The target is a dinitrogenase iron-molybdenum cofactor biosynthesis domain-containing protein from Syntrophomonadaceae, possibly represented here by a single domain.

Target sequence: MLIAIPKEGDMVCAHFGHCEEFTLYDTNAKTLKSVANPGHQPGFLPGFLKELGVELVIAGGMGGRAQDLFATQGIQLIVGISGSIDDVIVRFKKDELVSSGEVCSEHAHAGDCHS

The starting minibinder has 66 residues: QSREEWIRRGVERIRRAASELKSPRLRELILRYAMNLGERASSEATYQRRLASLEDVVADLIRRQQ

A model of the two together, with the target as the first chain:
Amino acid sequence: MLIAIPKEGDMVCAHFGHCEEFTLYDTNAKTLKSVANPGHQPGFLPGFLKELGVELVIAGGMGGRAQDLFATQGIQLIVGISGSIDDVIVRFKKDELVSSGEVCSEHAHAGDCHS
Amino acid sequence: QSREEWIRRGVERIRRAASELKSPRLRELILRYAMNLGERASSEATYQRRLASLEDVVADLIRRQQ
Repeated sequence: MLIAIPKEGDMVCAHFGHCEEFTLYDTNAKTLKSVANPGHQPGFLPGFLKELGVELVIAGGMGGRAQDLFATQGIQLIVGISGSIDDVIVRFKKDELVSSGEVCSEHAHAGDCHS
Repeated sequence: QSREEWIRRGVERIRRAASELKSPRLRELILRYAMNLGERASSEATYQRRLASLEDVVADLIRRQQ
């Protein structure tokens, strides 16, 4: 499966839409690649990641609107995750990642999440 | 060199790299991504570096397609 992890440096980015880069982790090939965030557009990234074959996004924080857009694309989410990219991949391989539900506004509005 | 020139050359570079992708929609999205990178790049050197990363991703996609 192909997993996208928003990052800043070698750490998981705290806010999905404002990350500098994404790590693309291919669990079959065991490869990591980085791609730049092309800009902040609400509808572009979930659709683009879907067309790349991304099935799962692992992120620190993600607003409700972004989560809805990923759900529309059928992409699974694990949110509330912090740490280095390498550490997160180790925990993923051990099936130790659990969403911690860091959402600022759940139902009323698709909007920015602020912790 | 103009930003339009960088983008035209970069998109053509990516079009050639993506030519073996079977999905026309995926090819179109990748070219749009390459254009967006060029519109926002701070320099031609930054743009070329980001295109190289994109080519690596495209090569992987070609290897994985059925």

The target's site runs from a strand (Lys33 to Ala36), through a loop containing Pro38 and Gln41, to a helical stretch bearing Phe44, Phe48, Glu51 and Leu52, with neighboring strands alongside. Every structure, gain, loss and tie described here is computed rather than measured. Edits always refer to the binder, and each variant is built on and compared with the reference, the best design so far.

## Variant 1: position 36

The edit p.Asn36Ile ranks better than the start and becomes the reference. The starting design has no reliable placement on the target, whereas the new Ile36, in binder helix 2, rests against target Pro38, Gln41 and Phe44. A branched hydrocarbon plausibly helps settle the helix by covering the proline and phenylalanine rings.

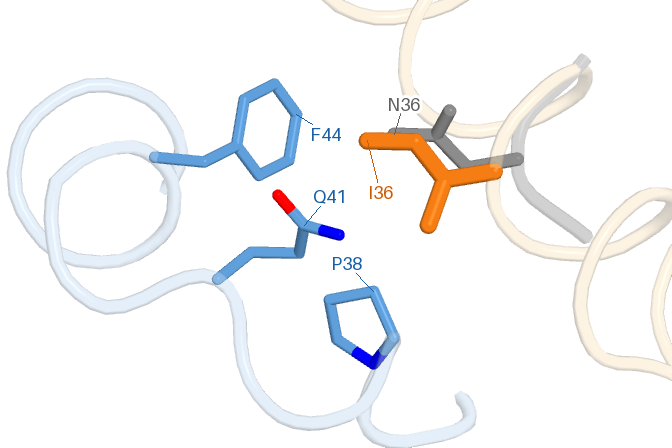
The edit p.Asn36Ile is shown with target Pro38, Gln41 and Phe44, the old side chain in gray, the new in orange and target residues in blue. In every panel, a dashed line is a polar contact in that particular model; only those that persist from model to model count as bonds in the text.

## Variant 2: positions 26 and 32

With p.Leu26Asn + p.Arg32Ser, the design ranks far worse. In the reference, these helix 2 residues lie against target Glu51 and Phe44, respectively; the variant cannot be placed with confidence. Small polar replacements probably offer too little packing surface, though the effects of the two edits cannot be separated.

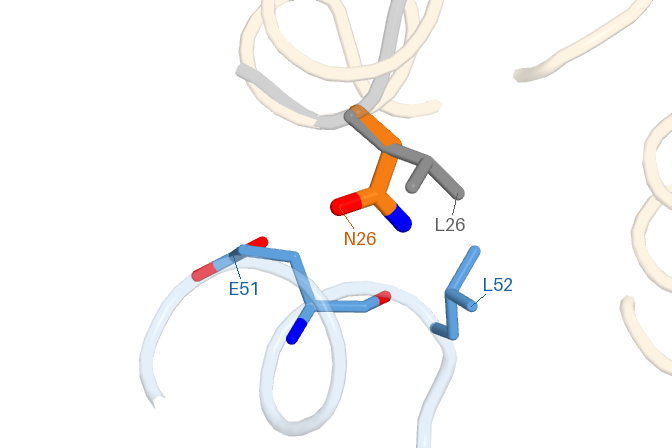
The edit p.Leu26Asn is overlaid on the reference pose beside target Glu51 and Leu52.

## Variant 3: position 36

By the score, p.Ile36Val is inferior. Valine keeps isoleucine's branching but is one carbon smaller, and the arrangement against target Pro38, Gln41 and Phe44 becomes uncertain. It may cover this patch less well while offering no polar interaction in return.

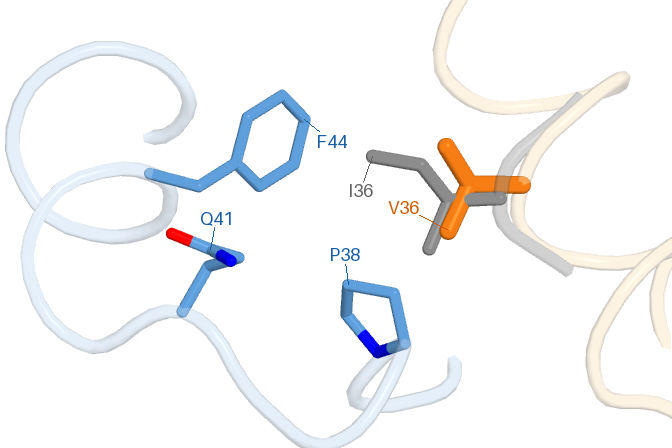
Target Pro38, Gln41 and Phe44 are drawn around p.Ile36Val.

## Variant 4: position 32

The edit p.Arg32Asn is expected to hurt. Binder Arg32 leans on target Phe44, and with asparagine the binder's position is unresolved. Arginine has a long hydrocarbon stem beneath its charge, so the shorter amide may simply fall short of the ring.

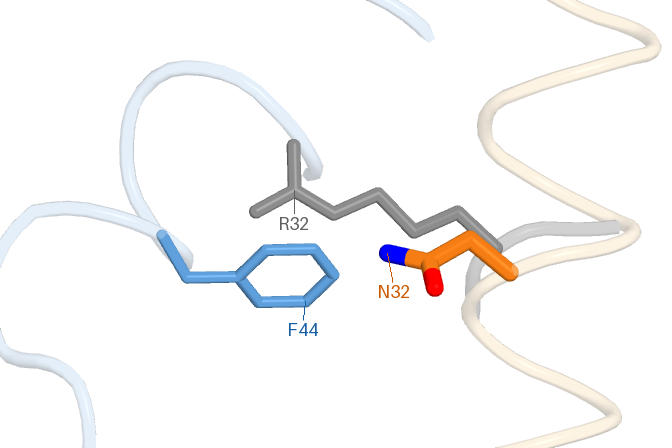
The edit p.Arg32Asn appears beside target Phe44.

## Variant 5: position 32

Reversing the charge with p.Arg32Glu leaves the ranking about level, and the reference keeps arginine. Glutamate only grazes target Phe44, where arginine makes fuller contact. Positive charge therefore seems dispensable here, and glutamate may fare better than asparagine because it is longer and more comfortable in a helix.

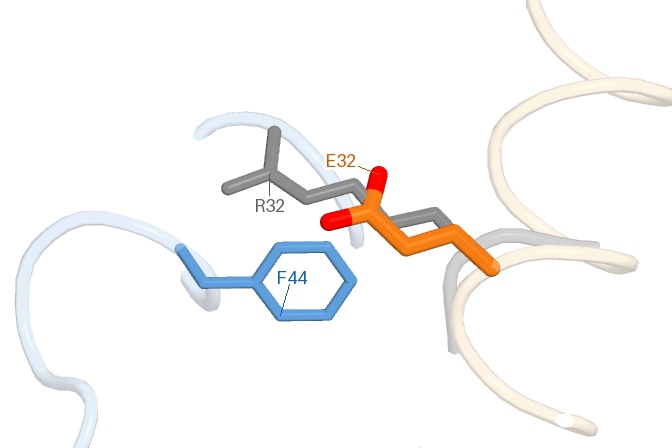
Target Phe44 is shown with p.Arg32Glu.

## Variant 6: positions 30 and 50

The pair p.Ile30Thr + p.Arg50Ala ranks far better, and both edits carry forward. At binder position 30, threonine skims target Phe48 just as isoleucine does. In helix 3, alanine retains only a trace of arginine's contact with target Ala36. Elsewhere, binder Ser23 gains a hydrogen bond to target Glu51, and binder Leu37 settles against target Ala36. Smaller side chains may let the helices seat more favorably, but neither edit can be credited alone.

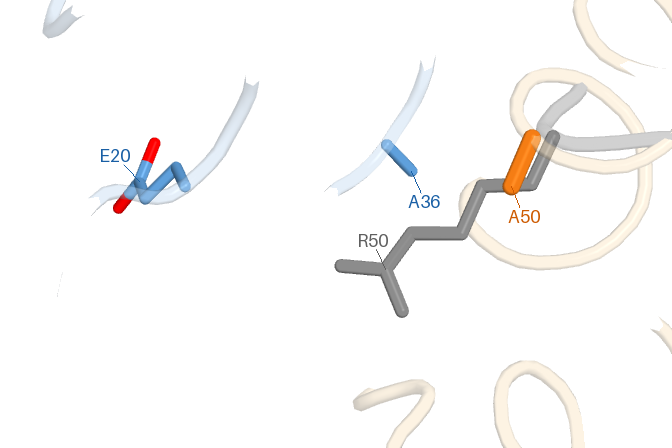
The edit p.Arg50Ala is shown with target Glu20 and Ala36.

## Variant 7: position 57

The score is essentially unchanged by p.Val57Tyr, so valine stays. In binder helix 3, Val57 meets target Leu24 and Lys33. Tyrosine keeps these partners and adds target Val35 and Leu52, while binder Tyr33 picks up target Phe22. There appears to be room for a ring, but the contacts do not explain why the extra packing brings no advantage.

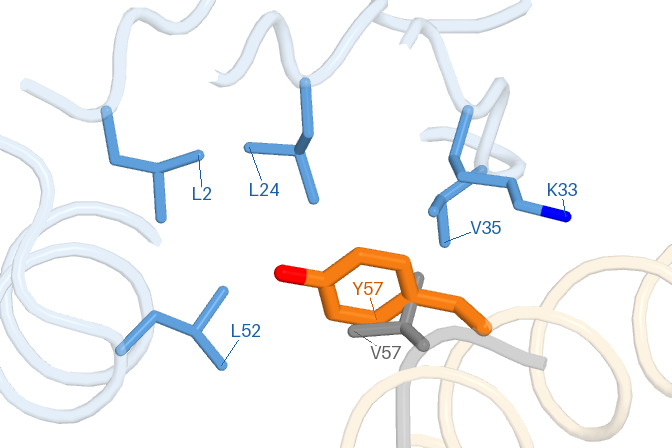
Target Leu2, Leu24, Lys33, Val35 and Leu52 are drawn around p.Val57Tyr.

## Variant 8: positions 33 and 50

Together, p.Tyr33Ile + p.Ala50Ile are expected to hurt greatly. Binder Tyr33 nestles among target Val35, Pro38, Phe44 and Phe48 and hydrogen-bonds to the backbone of target Ala36, which binder Ala50 just brushes. The variant has no dependable docking arrangement. Isoleucine lacks both tyrosine's ring and its hydroxyl, a likely cost, although renewed bulk at position 50 could also contribute.

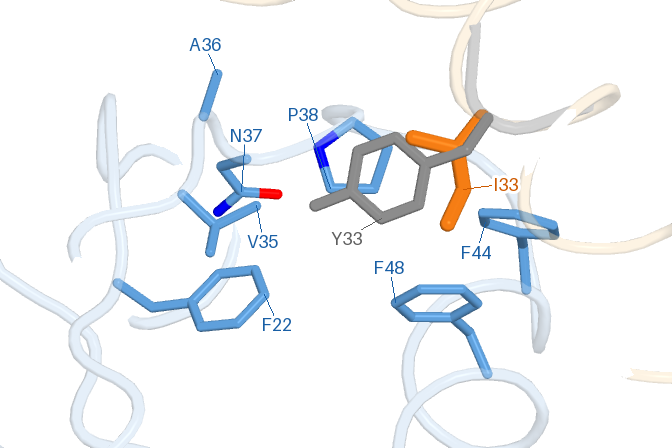
The edit p.Tyr33Ile is overlaid on the reference pose, with target residues including Val35, Ala36, Pro38, Phe44 and Phe48.

## Variant 9: position 30

On its own, p.Thr30Asp ranks far worse. Binder Thr30 has only glancing contact with target Phe48, yet aspartate leaves the whole placement in doubt. A carboxylate is costly to remove from water, and an aromatic neighbor probably offers little compensation.

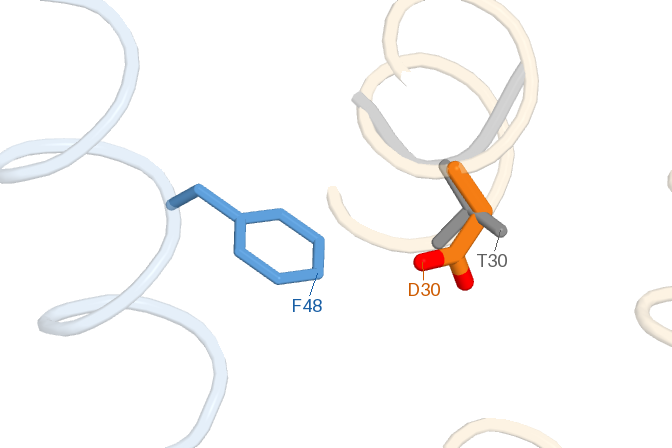
The edit p.Thr30Asp is superimposed on the reference pose near target Phe48.

## Variant 10: position 29

The variant carrying p.Leu29Glu is far inferior by the score. Leu29, in binder helix 2, fits against target Phe44, Phe48 and Glu51; with glutamate, no trustworthy complex emerges. The edit would put a negative charge beside aromatic rings and another acid, a likely mismatch on both counts.

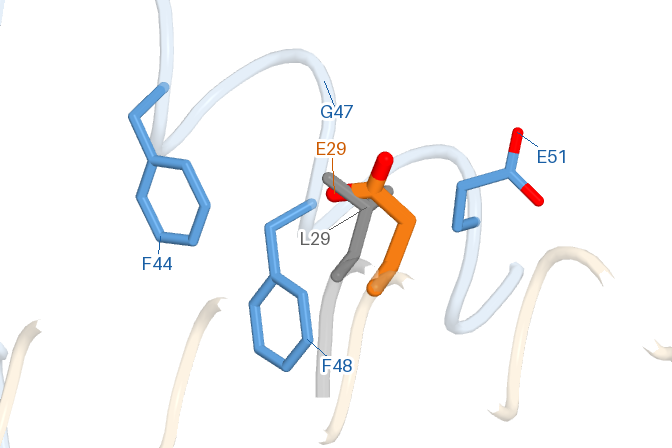
The edit p.Leu29Glu appears with target Phe44, Gly47, Phe48 and Glu51.

## Variant 11: positions 29 and 54

Combining p.Leu29His + p.Leu54Asp gives a design that ranks far worse. Both leucines face target Phe48, binder Leu29 closely and Leu54 lightly from helix 3, and without them the binding geometry is unclear. A polar ring and a charged group probably suit this greasy surface poorly, though their separate costs are unknown.

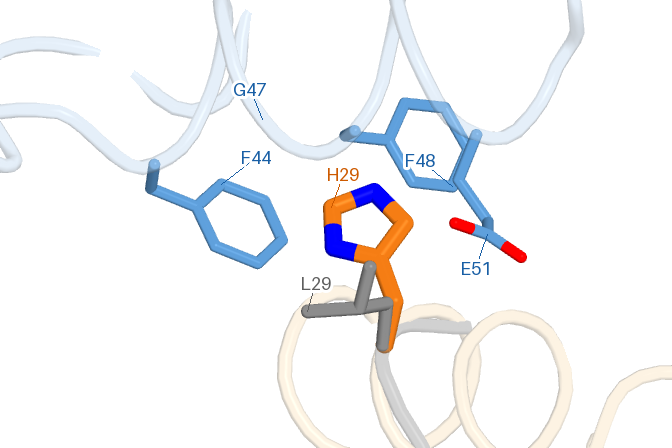
The edit p.Leu29His is overlaid on the reference pose with target Phe44, Gly47, Phe48 and Glu51.

## Variant 12: positions 29 and 30

The edits p.Leu29Gln + p.Thr30Tyr are expected to hurt badly. The reference's leucine packing on the target helix and light threonine contact with target Phe48 give way to an uncertain placement. Glutamine is uncharged but may still be too polar, while tyrosine may crowd the interface. Either could account for the drop.

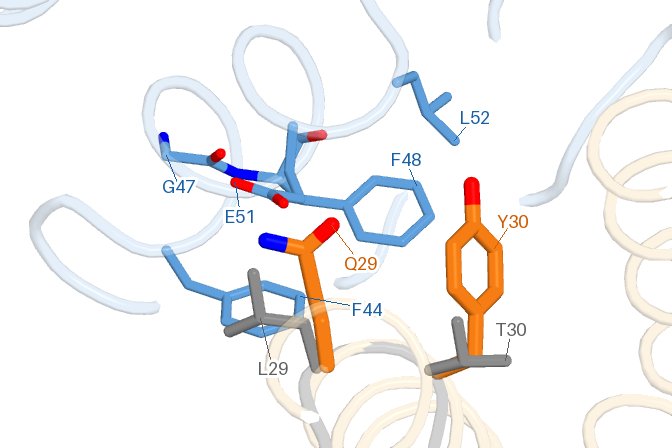
The pair p.Leu29Gln + p.Thr30Tyr is superimposed on the reference pose beside target Phe44, Gly47, Phe48, Glu51 and Leu52.

## Variant 13: positions 25 and 64

By the score, p.Arg25Asn + p.Arg64Ala is greatly inferior. In binder helix 2, Arg25 lies along target Glu51 and forms a salt bridge with it, whereas asparagine offers only a hydrogen bond. In helix 3, Arg64 pairs with target Asp26, whereas alanine finds no lasting partner. Binder Asp60 gains a salt bridge to target Lys33, but that apparently cannot replace the lost charge pairing.

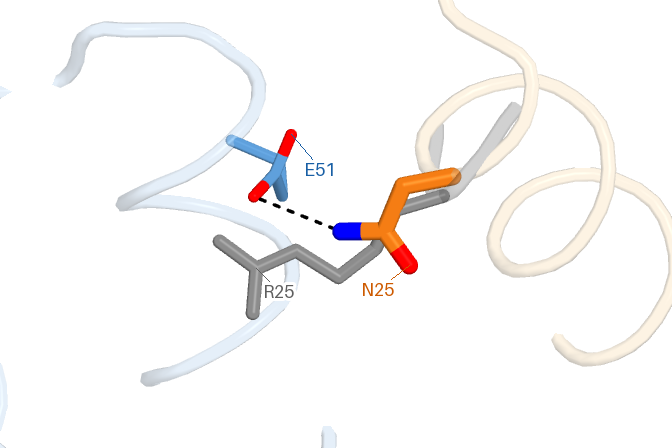
Target Glu51 is drawn beside p.Arg25Asn.

## Variant 14: positions 26 and 53

The design with p.Leu26Lys + p.Ser53Asp ranks far worse. In the reference, binder Leu26 rests on target Glu51, and binder Ser53 skims target Ser34, Val35 and Ala36. The variant's orientation is unreliable. Lysine puts charge at a packing position, and aspartate may be repelled by nearby target Glu21, but neither explanation is tested alone.

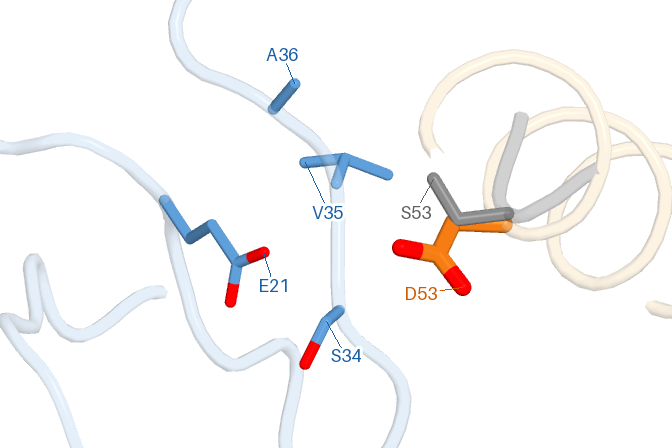
The edit p.Ser53Asp is shown with target Glu21, Ser34, Val35 and Ala36.

## Variant 15: position 36

Restoring the starting residue with p.Ile36Asn ranks better, making this the reference. Asparagine keeps the contact with target Pro38, gives up target Phe44, and turns packing against target Gln41 into a hydrogen bond. Binder Arg40 also loses its hydrogen bond to the backbone of target Pro38.

This reverses the preference in variant 1, but the binder now carries Thr30 and Ala50. Perhaps a polar partner for target Gln41 pays off only once the rest of the interface is seated.

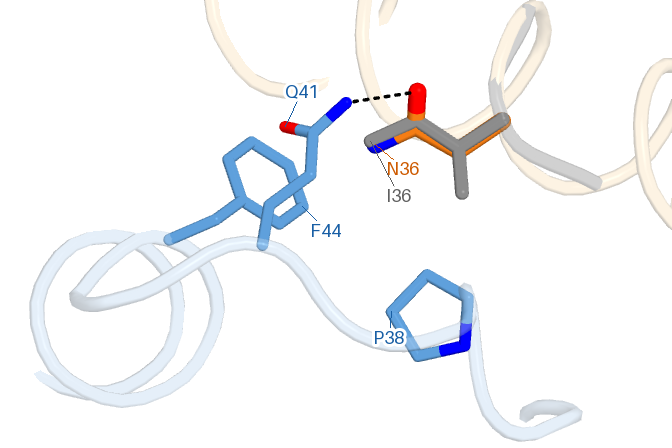
Target Pro38, Gln41 and Phe44 appear with p.Ile36Asn.

## Variant 16: positions 30 and 33

The combination p.Thr30Leu + p.Tyr33Trp is expected to hurt severely. Leucine loses threonine's faint contact with target Phe48. Tryptophan still meets target Val35, Pro38 and Phe48 and bonds to the Ala36 backbone, but misses Phe44. Binder Arg32 also leaves target Phe44, and binder Asp56 loses its salt bridge to target Lys33. These scattered losses suggest that added bulk at one or both positions shifts the binder.

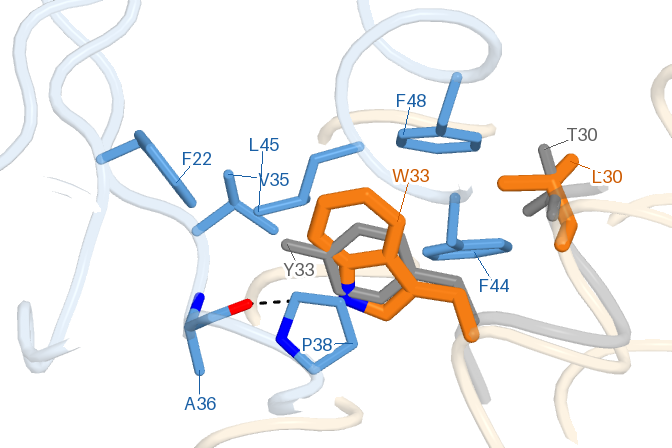
The pair p.Thr30Leu + p.Tyr33Trp is shown with target residues including Val35, Ala36, Pro38, Phe44 and Phe48.

## Variant 17: positions 40 and 56

With p.Arg40Tyr + p.Asp56Asn, the design is far inferior by the score. Binder Arg40 stretches over target Pro38 and Gly39 and hydrogen-bonds to the Asn37 backbone, while binder Asp56 makes a salt bridge with target Lys33. The edited binder finds no convincing position. A rigid ring may follow the loop less well than arginine, and a neutral amide cannot preserve the charge pair; either loss may matter.

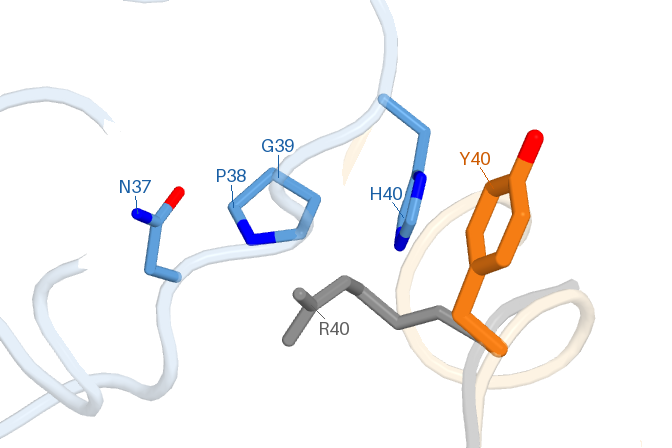
The edit p.Arg40Tyr appears beside target Asn37, Pro38, Gly39 and His40.

## Variant 18: positions 53 and 61

The helix 3 edits p.Ser53Gln + p.Leu61Ala rank far better, and both are kept. Where serine hardly reaches target Ser34 and Val35, glutamine lies against them and hydrogen-bonds to target Glu21 and the Ala36 backbone. Alanine gives up most of leucine's contact with target Leu52.

Elsewhere, binder Leu26 gains packing against target Phe48 and Leu52, and binder Leu54 against target Val35. Binder Val57 loses contact with target Lys33, and binder Asp60 no longer sits close to the like charge of target Asp26. Glutamine's reach and the space freed by alanine may both improve the fit, but their contributions are not isolated.

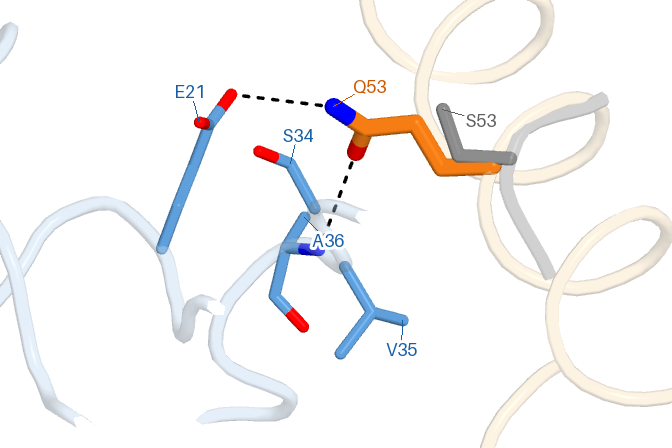
Target Glu21, Ser34, Val35 and Ala36 are drawn around p.Ser53Gln.

## The resulting design

Variant 18 is the best overall, with this sequence: QSREEWIRRGVERIRRAASELKSPRLRELTLRYAMNLGERASSEATYQRALAQLEDVVADAIRRQQ

It differs from the start by p.Ile30Thr + p.Arg50Ala + p.Ser53Gln + p.Leu61Ala, ranks far better, and has a confidently predicted interface.

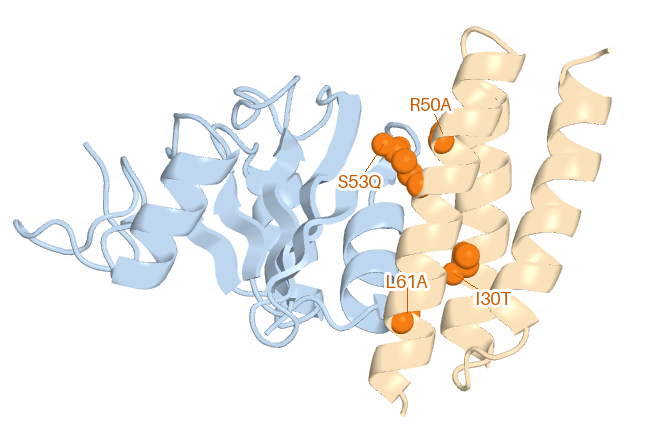
The final complex shows the target in pale blue and the binder in pale orange, with side chains that differ from the start as orange spheres.

The predictions favor a hydrophobic center, with binder Leu26 and Leu29 against the target helix and binder Leu54 and Val57 against target Val35. Binder Tyr33 spans the target's strand, loop and helix, and both it and the long, neutral Gln53 hydrogen-bond to the backbone of target Ala36.

Around this center, they favor complementary polar groups: binder Ser23 and Arg25 at target Glu51, binder Arg64 at target Asp26, binder Asp56 at target Lys33, and binder Arg40 along the target loop. Binder position 32 accepts a long side chain of either charge, while the choice between asparagine and isoleucine at 36 depends on the surrounding sequence. Small residues at binder positions 30, 50 and 61 accompany the largest gains, though always in paired edits.

The predictions disfavor acids at binder positions 29 and 30, beside the target's aromatic patch. With less certainty about individual edits, they also argue against other polar replacements for the central leucines, added bulk at position 30, replacing binder Tyr33, and removing the outer salt bridges.